# Substitutions in a minibinder against a DUF2750 protein

The target is a DUF2750 domain-containing protein from Sphingobacteriaceae.

Target sequence: MPTFTTQIPCEFDRNYFLKIEDDGRVAYAYLLEGEDTIGDVWLYNRQEAPAISFWRTEDMPFLNPTEYLAKEAAIKPISAESEIRCEWTESLDDGLIEVGIYIRDKFIASVASGSKPGWSVLVAKDGPLALVY

Starting binder: RRRLTAAERQAKAEARLERLRRIAERSDSPIIHRWYEDSRRLVEARIFSFSLELPQLIRIADNNGGDPELLERVDARWRRFLAQL

Folding the sequences together gives this model.
């Protein structure tokens, strides 16, 4: 299945980027500060996932197990960067960076500095790959 | 990127609050209306420790305001946050 990767810079601080990677099995978003990953969130599965996971290193990057998914969690994979919109914000208290991720104008997920993991509207139960809003 | 002044922080908070106000104006959800009133009181008090929570409330209200189970889950998290301020 075709892969997809892109990096989208923060509009007001060029030291931050959102990297989106789809390896043909699963897609993740990574918040970068320079070259460092400072946050991550699962975006979607492209393959059928097991109900539970044993979290083995050889299975990385993990499919999000179905125990965590919302009932209508399946979405069409990203096929072009033009389908992605990022809304960047900064914390007014301490300047931490946060990004909201839209795919085809639907709000899907967000990740902030230190979010491991971030939050997704596609999950109904907190898990290691995404948190419930 | 330089630190924001107090006036700049207030102006940005007010802009975010105005976005939520417009969404609440179009909504019948008592949950979304409470998010606006809570946020307005915090912004008027110049409390900025919720400043990353506010974009999350705005996005959920704007994009997912028709999903009552999601609104209740987000509201529960929001209320726990408020209790800790």

Every structure and binding effect here is a computed prediction, with no experimental measurement behind it.

## Helix 4 and the contacts around target Leu92

The binder's Trp78, in helix 4, makes no steady contact with the target. Should I prioritize a mutant with phenylalanine in its place?

There is no particular reason to, as predicted binding is about unchanged. Phe78 does not engage the target either, which probably explains why ring size matters little. The starting design remains the current lead.

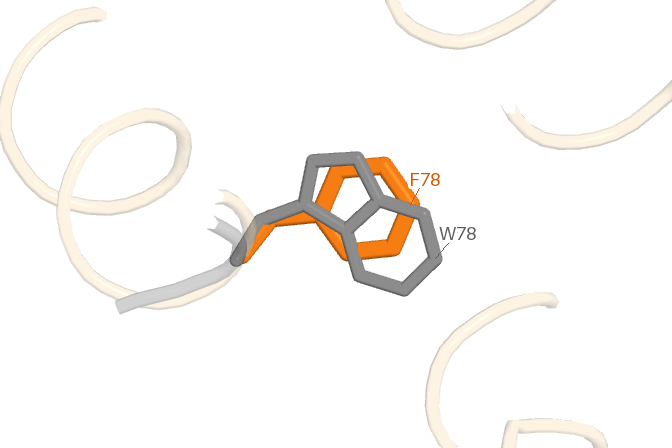
Phenylalanine in place of Trp78, with the old side chain gray and the new one orange; target residues, blue in these close-ups, are too distant to appear. Throughout, dashed lines are the polar contacts of just the one model drawn; a bond that most other predictions lack is treated as absent in the text.

The binder's Arg16, in helix 1, hydrogen-bonds to the backbone of target Glu90. Both it and the binder's loop residue Phe48 rest against target Leu92. True or false: with glutamine in place of Arg16 and arginine in place of Phe48, the binder is expected to bind less well than the current lead.

True, and by a wide margin. The mutant has no reliable modelled placement and is dropped. Glutamine may lack the reach of Arg16, or a charge at 48 may suit the nonpolar leucine poorly.

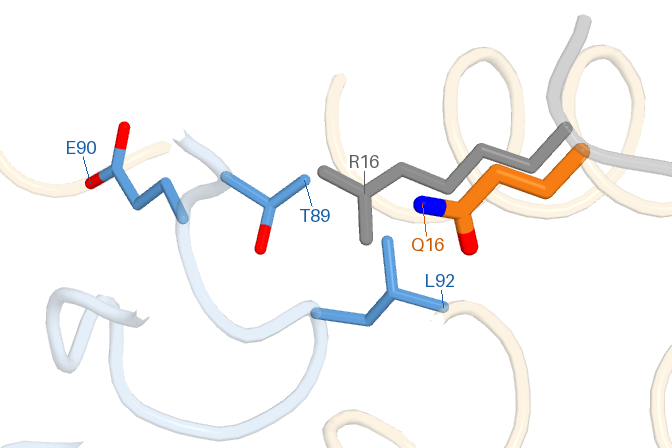
Glutamine in place of Arg16, near target Thr89, Glu90 and Leu92.

Like Phe48, the binder's Arg9 in helix 1 lies against target Leu92. Is binding gained or reduced with leucine in place of both Arg9 and Phe48?

Predicted binding is sharply reduced, so the lead stands. Leu9 touches target Leu92 and Asp93, but Leu48 makes no lasting contact, and the binder's Arg16 loses its bond to the target backbone. Arginine may serve this acidic edge better than a purely nonpolar side chain, though the pair cannot show which substitution is responsible.

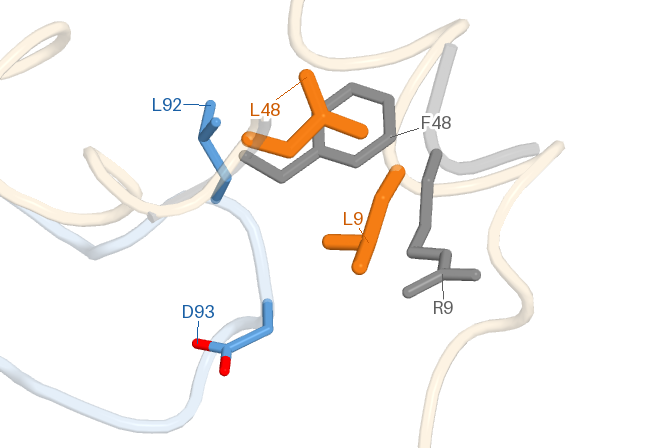
Leucine in place of Arg9 and Phe48, with the old binder overlaid on the new pose, near target Leu92 and Asp93.

## Helices 3 and 4 against the target's strands

The binder's Pro55, in helix 3, sits against target Thr89. Would a mutant with histidine in its place outcompete the current lead?

No, it would plausibly lose, and it is set aside. His55 touches target Glu87 and Thr89, and a few contacts form elsewhere. However, the binder's Ser51 loses its hydrogen bond to target Ser91, and its Arg59 leaves target Gly100 and Tyr102. The bulky ring may nudge helix 3 out of position.

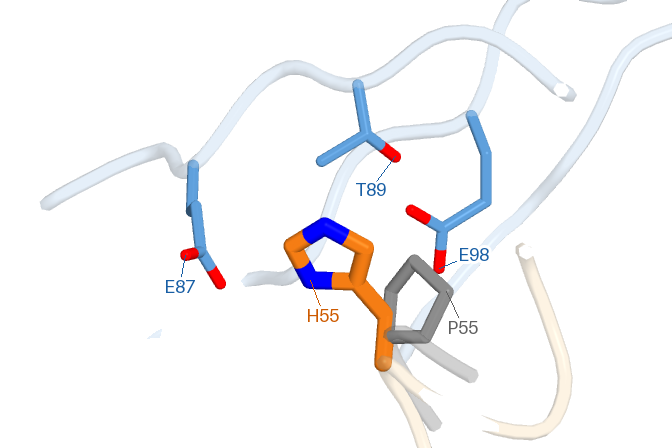
Histidine in place of Pro55, near target Glu87, Thr89 and Glu98.

The binder's Ile60, in helix 3, nestles against target Phe107 and Tyr133, while its Leu70, in helix 4, has no steady partner. Were it to carry glutamate in place of Ile60 and tryptophan in place of Leu70, how would it fare?

Likely far worse than the lead, which stays. No dependable pose emerges. Burying a carboxylate against aromatic rings is usually costly, and the large tryptophan could add crowding.

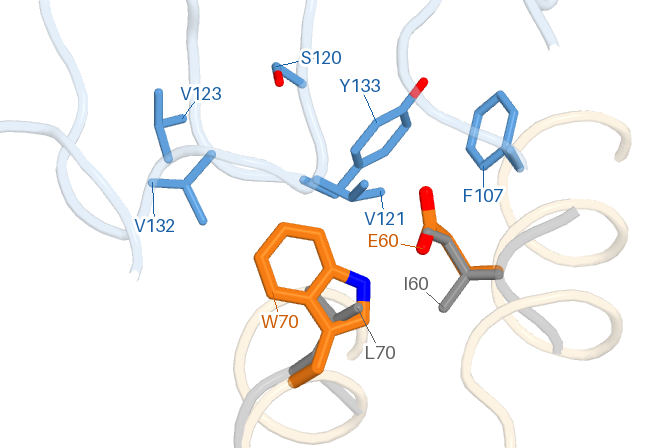
Glutamate in place of Ile60 and tryptophan in place of Leu70, overlaid on the earlier pose, near target Phe107, Val121 and Tyr133.

The binder's Phe48 touches target Leu92, and its Arg77, in helix 4, lies along target Tyr133. Would leucine in place of Phe48 and tyrosine in place of Arg77 strengthen the grip?

Yes, predicted binding strengthens, and this mutant becomes the current lead. Tyr77 meets target Tyr133, while Leu48 only grazes target Leu92 and Asp93. The binder's Arg9, Asn64 and Arg73 gain hydrogen bonds to the target backbone. Aromatic pairing may help, although neither substitution is tested alone. Since Leu48 is tolerated here, losing Arg9 looks the likelier problem in the double-leucine mutant.

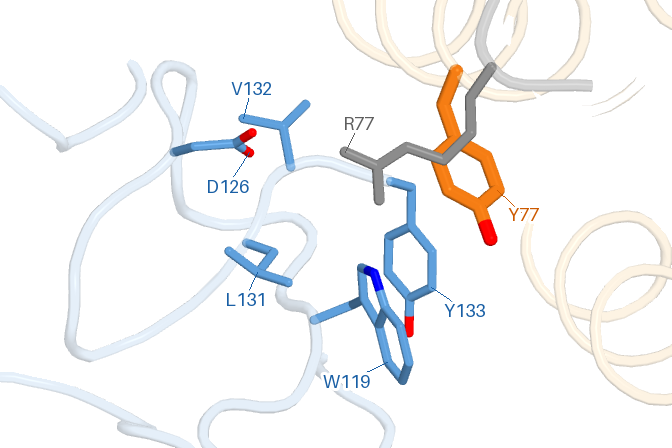
Tyrosine in place of Arg77, near target Trp119, Val132 and Tyr133.

## The binder's N-terminal region and the target's acidic residues

The binder's Arg19, in helix 1, forms a salt bridge with target Glu87, while its Glu69, in helix 4, has no regular contact. Should I prioritize leucine in place of Arg19 with arginine in place of Glu69?

No, deprioritize it: predicted binding falls steeply, and the complex cannot be modelled with confidence. Leucine cannot pair with a carboxylate, which may explain the fall, though Arg69 could contribute.

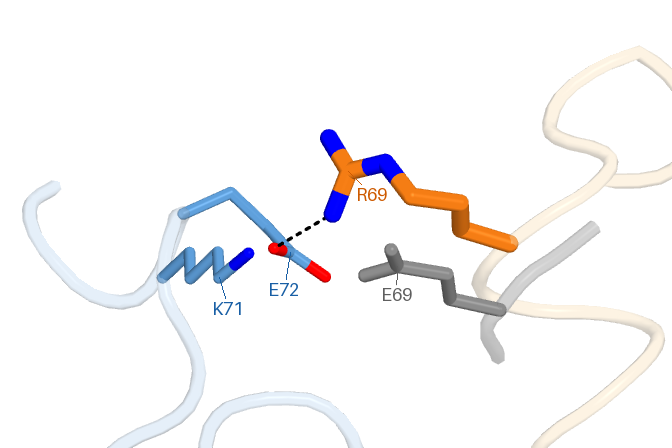
Arginine in place of Glu69, near target Lys71 and Glu72.

In helix 1, the binder's Arg9 now both touches target Leu92 and bonds to its backbone, while Ala13 just brushes that leucine. True or false: with glutamate in place of Arg9 and valine in place of Ala13, the binder is predicted to fall behind the current lead.

True, far behind, and neither substitution is kept. Val13 settles against target Leu92, but Glu9 hardly reaches it, and the binder's Arg16 lets go of target Glu90 and Leu92. Glutamate cannot donate the lost hydrogen bond and may be repelled by target Asp93. Valine may also crowd the site.

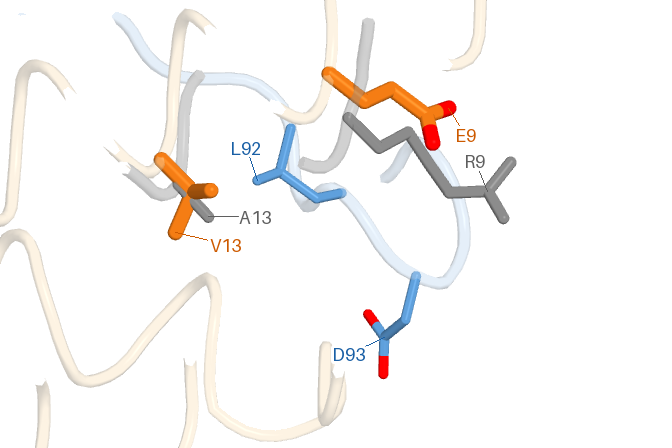
Glutamate in place of Arg9 and valine in place of Ala13, near target Leu92 and Asp93.

Is binding gained or reduced with glutamate alone in place of the binder's Arg19, the salt-bridge partner of target Glu87?

It is greatly reduced in the prediction, leaving the lead unchanged. Glu19 finds no stable partner. The binder's Arg16 switches to target Glu87, abandoning Glu90 and Leu92. This single substitution shows that position 19 matters, probably because Glu87 needs a positive charge opposite it.

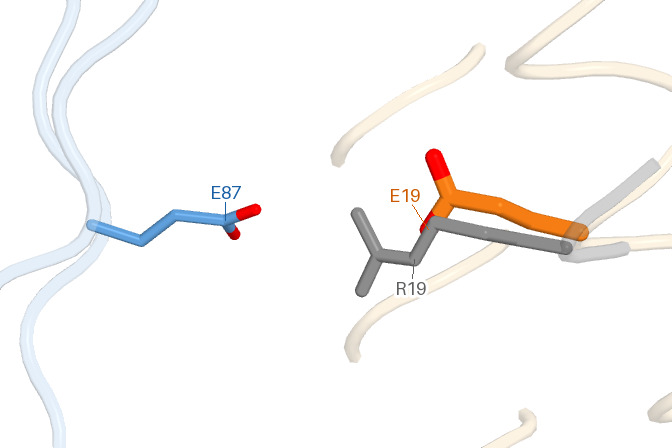
Glutamate in place of Arg19, near target Glu87.

The binder's Arg1, in the opening loop, lies against target Phe12, Asp13 and Ile97, forms a salt bridge with Asp13 and bonds to the Gly95 backbone. Its Arg73, in helix 4, bonds to the backbone of target Val121 and Val123 and touches Ala124 and Val132. Would a mutant with asparagine in place of Arg1 and leucine in place of Arg73 outcompete the current lead?

No, it would plausibly lose badly, and it is discarded. The model finds no convincing way to seat it. Both replacements are shorter and uncharged, so either could remove an anchor.

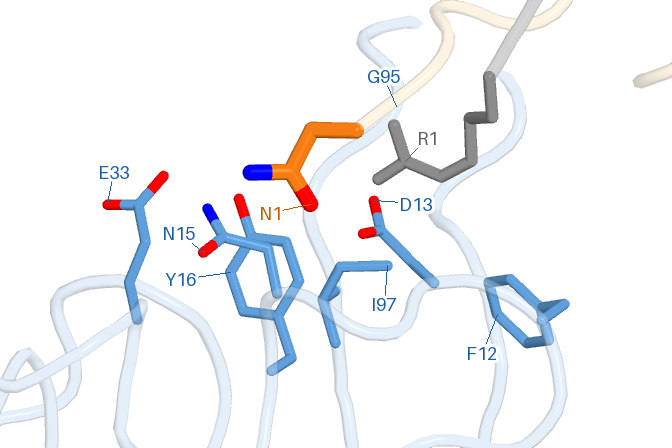
Asparagine in place of Arg1, overlaid on the earlier pose, near target Phe12, Asp13, Gly95 and Ile97.

The binder's Leu4, in the opening loop, skims target Glu90 and Leu92, and its Arg19 pairs with target Glu87. Were it to carry isoleucine in place of Leu4 and tyrosine in place of Arg19, how would it fare?

Likely much worse than the lead, which is retained. Its placement on the target is uncertain. The common thread with the other position 19 mutants is the missing positive charge, though Ile4 may play a part.

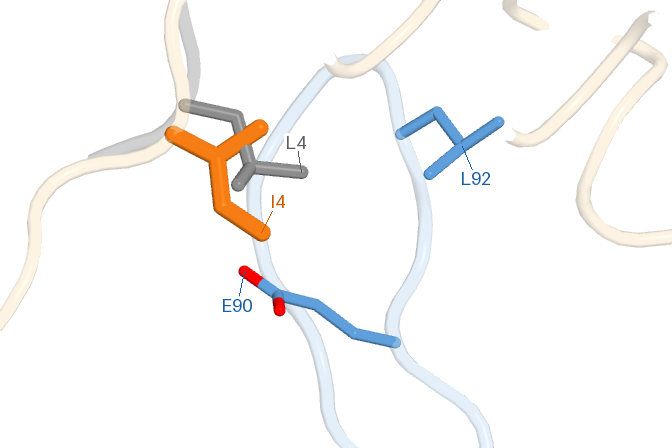
Isoleucine in place of Leu4, overlaid on the earlier pose, near target Glu90 and Leu92.

## Around target Phe107 and along the acidic edge

The binder's Asn64, in the loop after helix 3, hydrogen-bonds to the backbone of target Phe107. Would tyrosine in its place strengthen the grip?

Yes, modelled binding improves, making this mutant the current lead. Tyr64 keeps the bond and also lies against target Lys106, Phe107 and Val121. Its ring probably covers nonpolar surface that asparagine leaves open, outweighing the backbone bonds that the binder's Arg73 loses.

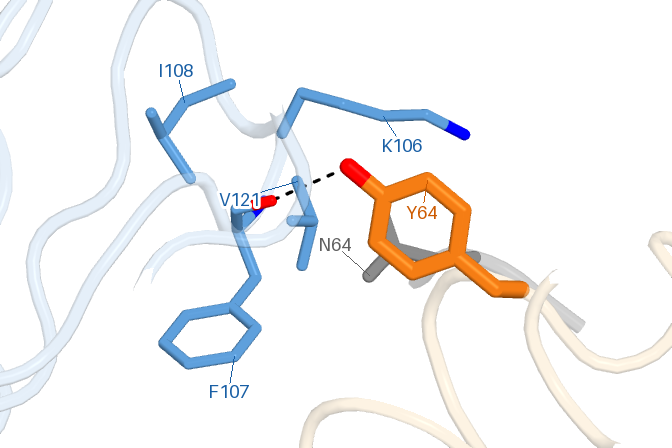
Tyrosine in place of Asn64, near target Lys106, Phe107, Ile108 and Val121.

The binder's Leu4 lightly touches target Glu90 and Leu92, and its Arg9 holds Leu92 through packing and a backbone bond. Should I prioritize threonine in place of Leu4 with leucine in place of Arg9?

No, pass it over, as predicted binding drops a long way. Thr4 makes no consistent contact, Leu9 keeps only the packing, and the binder's Arg1 slips off target Phe12. Every mutant lacking Arg9 fares poorly, suggesting that its polar tip matters, although each carries a second substitution.

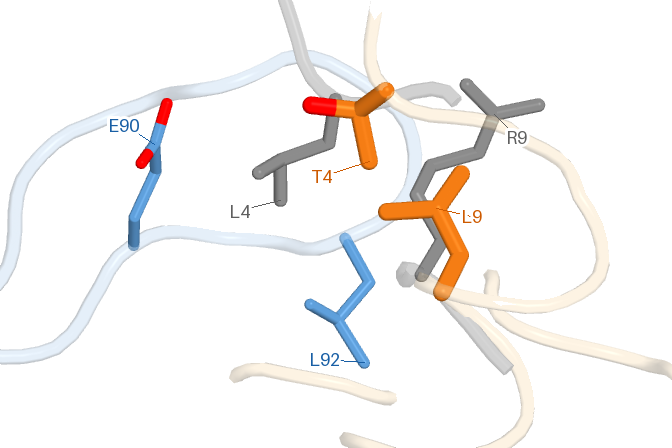
Threonine in place of Leu4 and leucine in place of Arg9, near target Glu90 and Leu92.

In helix 3, the binder's Pro55 rests on target Thr89, while its Asn63 touches target Phe107 and makes hydrogen bonds involving the Lys106 and Phe107 backbone. True or false: with asparagine in place of Pro55 and glutamine in place of Asn63, the binder is expected to bind less well than the current lead.

False; it is predicted to bind better and takes over as lead. Asn55 hydrogen-bonds to target Thr89 and Glu98. Gln63 touches target Tyr102 and Lys106 and bonds to the Asp105 and Phe107 backbone. A few neighboring contacts lapse, but asparagine seems to supply polar bonds that proline cannot, without the bulk of histidine.

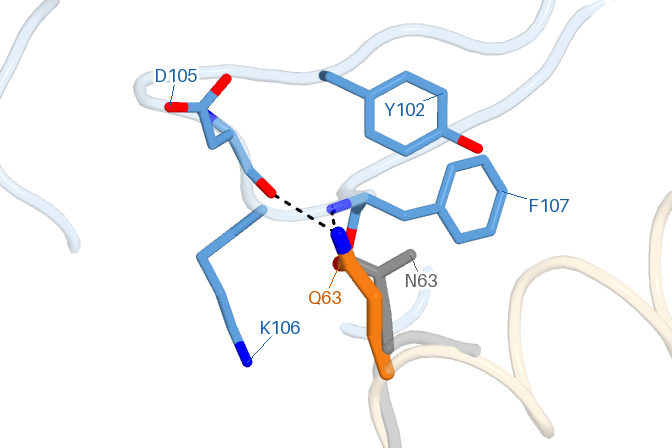
Glutamine in place of Asn63, near target Tyr102, Asp105, Lys106 and Phe107.

Is binding gained or reduced with asparagine back in place of the binder's Gln63, which spans target Tyr102, Asp105, Lys106 and Phe107?

Neither; the prediction is about the same, and the lead keeps Gln63. Asn63 resumes its earlier contacts with target Lys106 and Phe107. Either amide seems to serve, which points to Asn55 as the main source of the preceding gain.

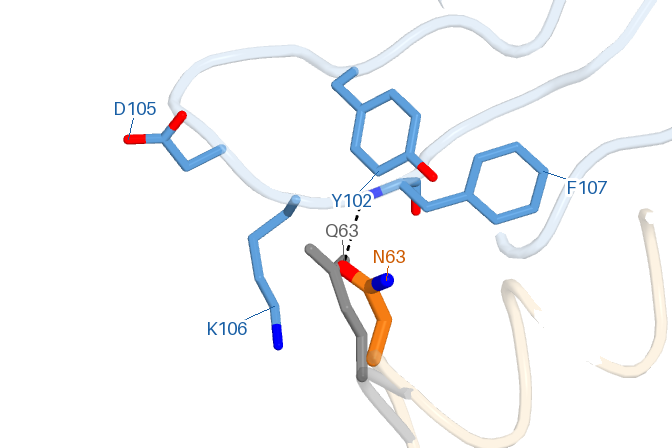
Asparagine in place of Gln63, near target Tyr102, Asp105, Lys106 and Phe107.

The binder's Arg1 now forms salt bridges with target Asp13 and Glu90 while still contacting Phe12, Gly95 and Ile97. Its Arg73 lies on target Ala124 and Val132. Would a mutant with lysine in place of Arg1 and glutamine in place of Arg73 outcompete the current lead?

No, it would plausibly lose, and it is not adopted. Lys1 makes only a faint contact with target Asp13, and Gln73 keeps only Val132. Arginine's broad, flat tip may matter at position 1 beyond its charge, but the two effects are not separated.

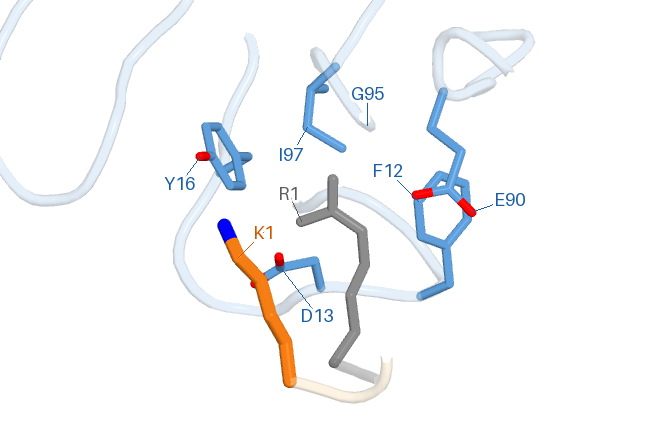
Lysine in place of Arg1, near target Phe12, Asp13, Glu90, Gly95 and Ile97.

## The whole interface

The best design carries Leu48, Asn55, Gln63, Tyr64 and Tyr77. It is predicted to bind far better than the starting design, with a confidently modelled interface.

Final binder: RRRLTAAERQAKAEARLERLRRIAERSDSPIIHRWYEDSRRLVEARILSFSLELNQLIRIADQYGGDPELLERVDAYWRRFLAQL

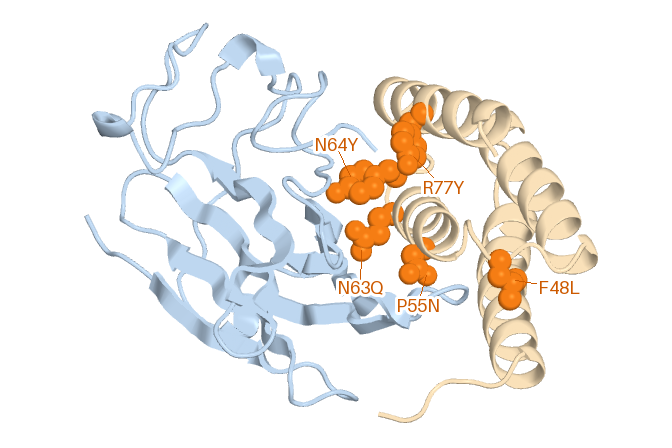
The final complex, with the target pale blue, the binder pale orange and the side chains that differ from the start as orange spheres.

Along the target's acidic edge, the predictions favor arginine at binder positions 1, 9, 16 and 19, facing target Asp13, Glu87, Glu90 and the backbone around Leu92. Only Arg19 is tested alone. The binder's Arg59, never varied, also pairs with target Glu87 and Glu98.

In the middle, they favor a small polar amide at binder position 55, bonding to target Thr89 and Glu98. Either asparagine or glutamine serves at 63. Over the target's nonpolar patch, they favor tyrosine at 64 against Phe107 and Val121, with Ile60 retained nearby. Tyr77 against target Tyr133 is supported only together with Leu48.

They disfavor removing or reversing the N-terminal positive charges and placing a bulky histidine at 55. On the evidence of paired substitutions, they also caution against a charge at 48 or 60, tryptophan at 70, and replacing Arg73.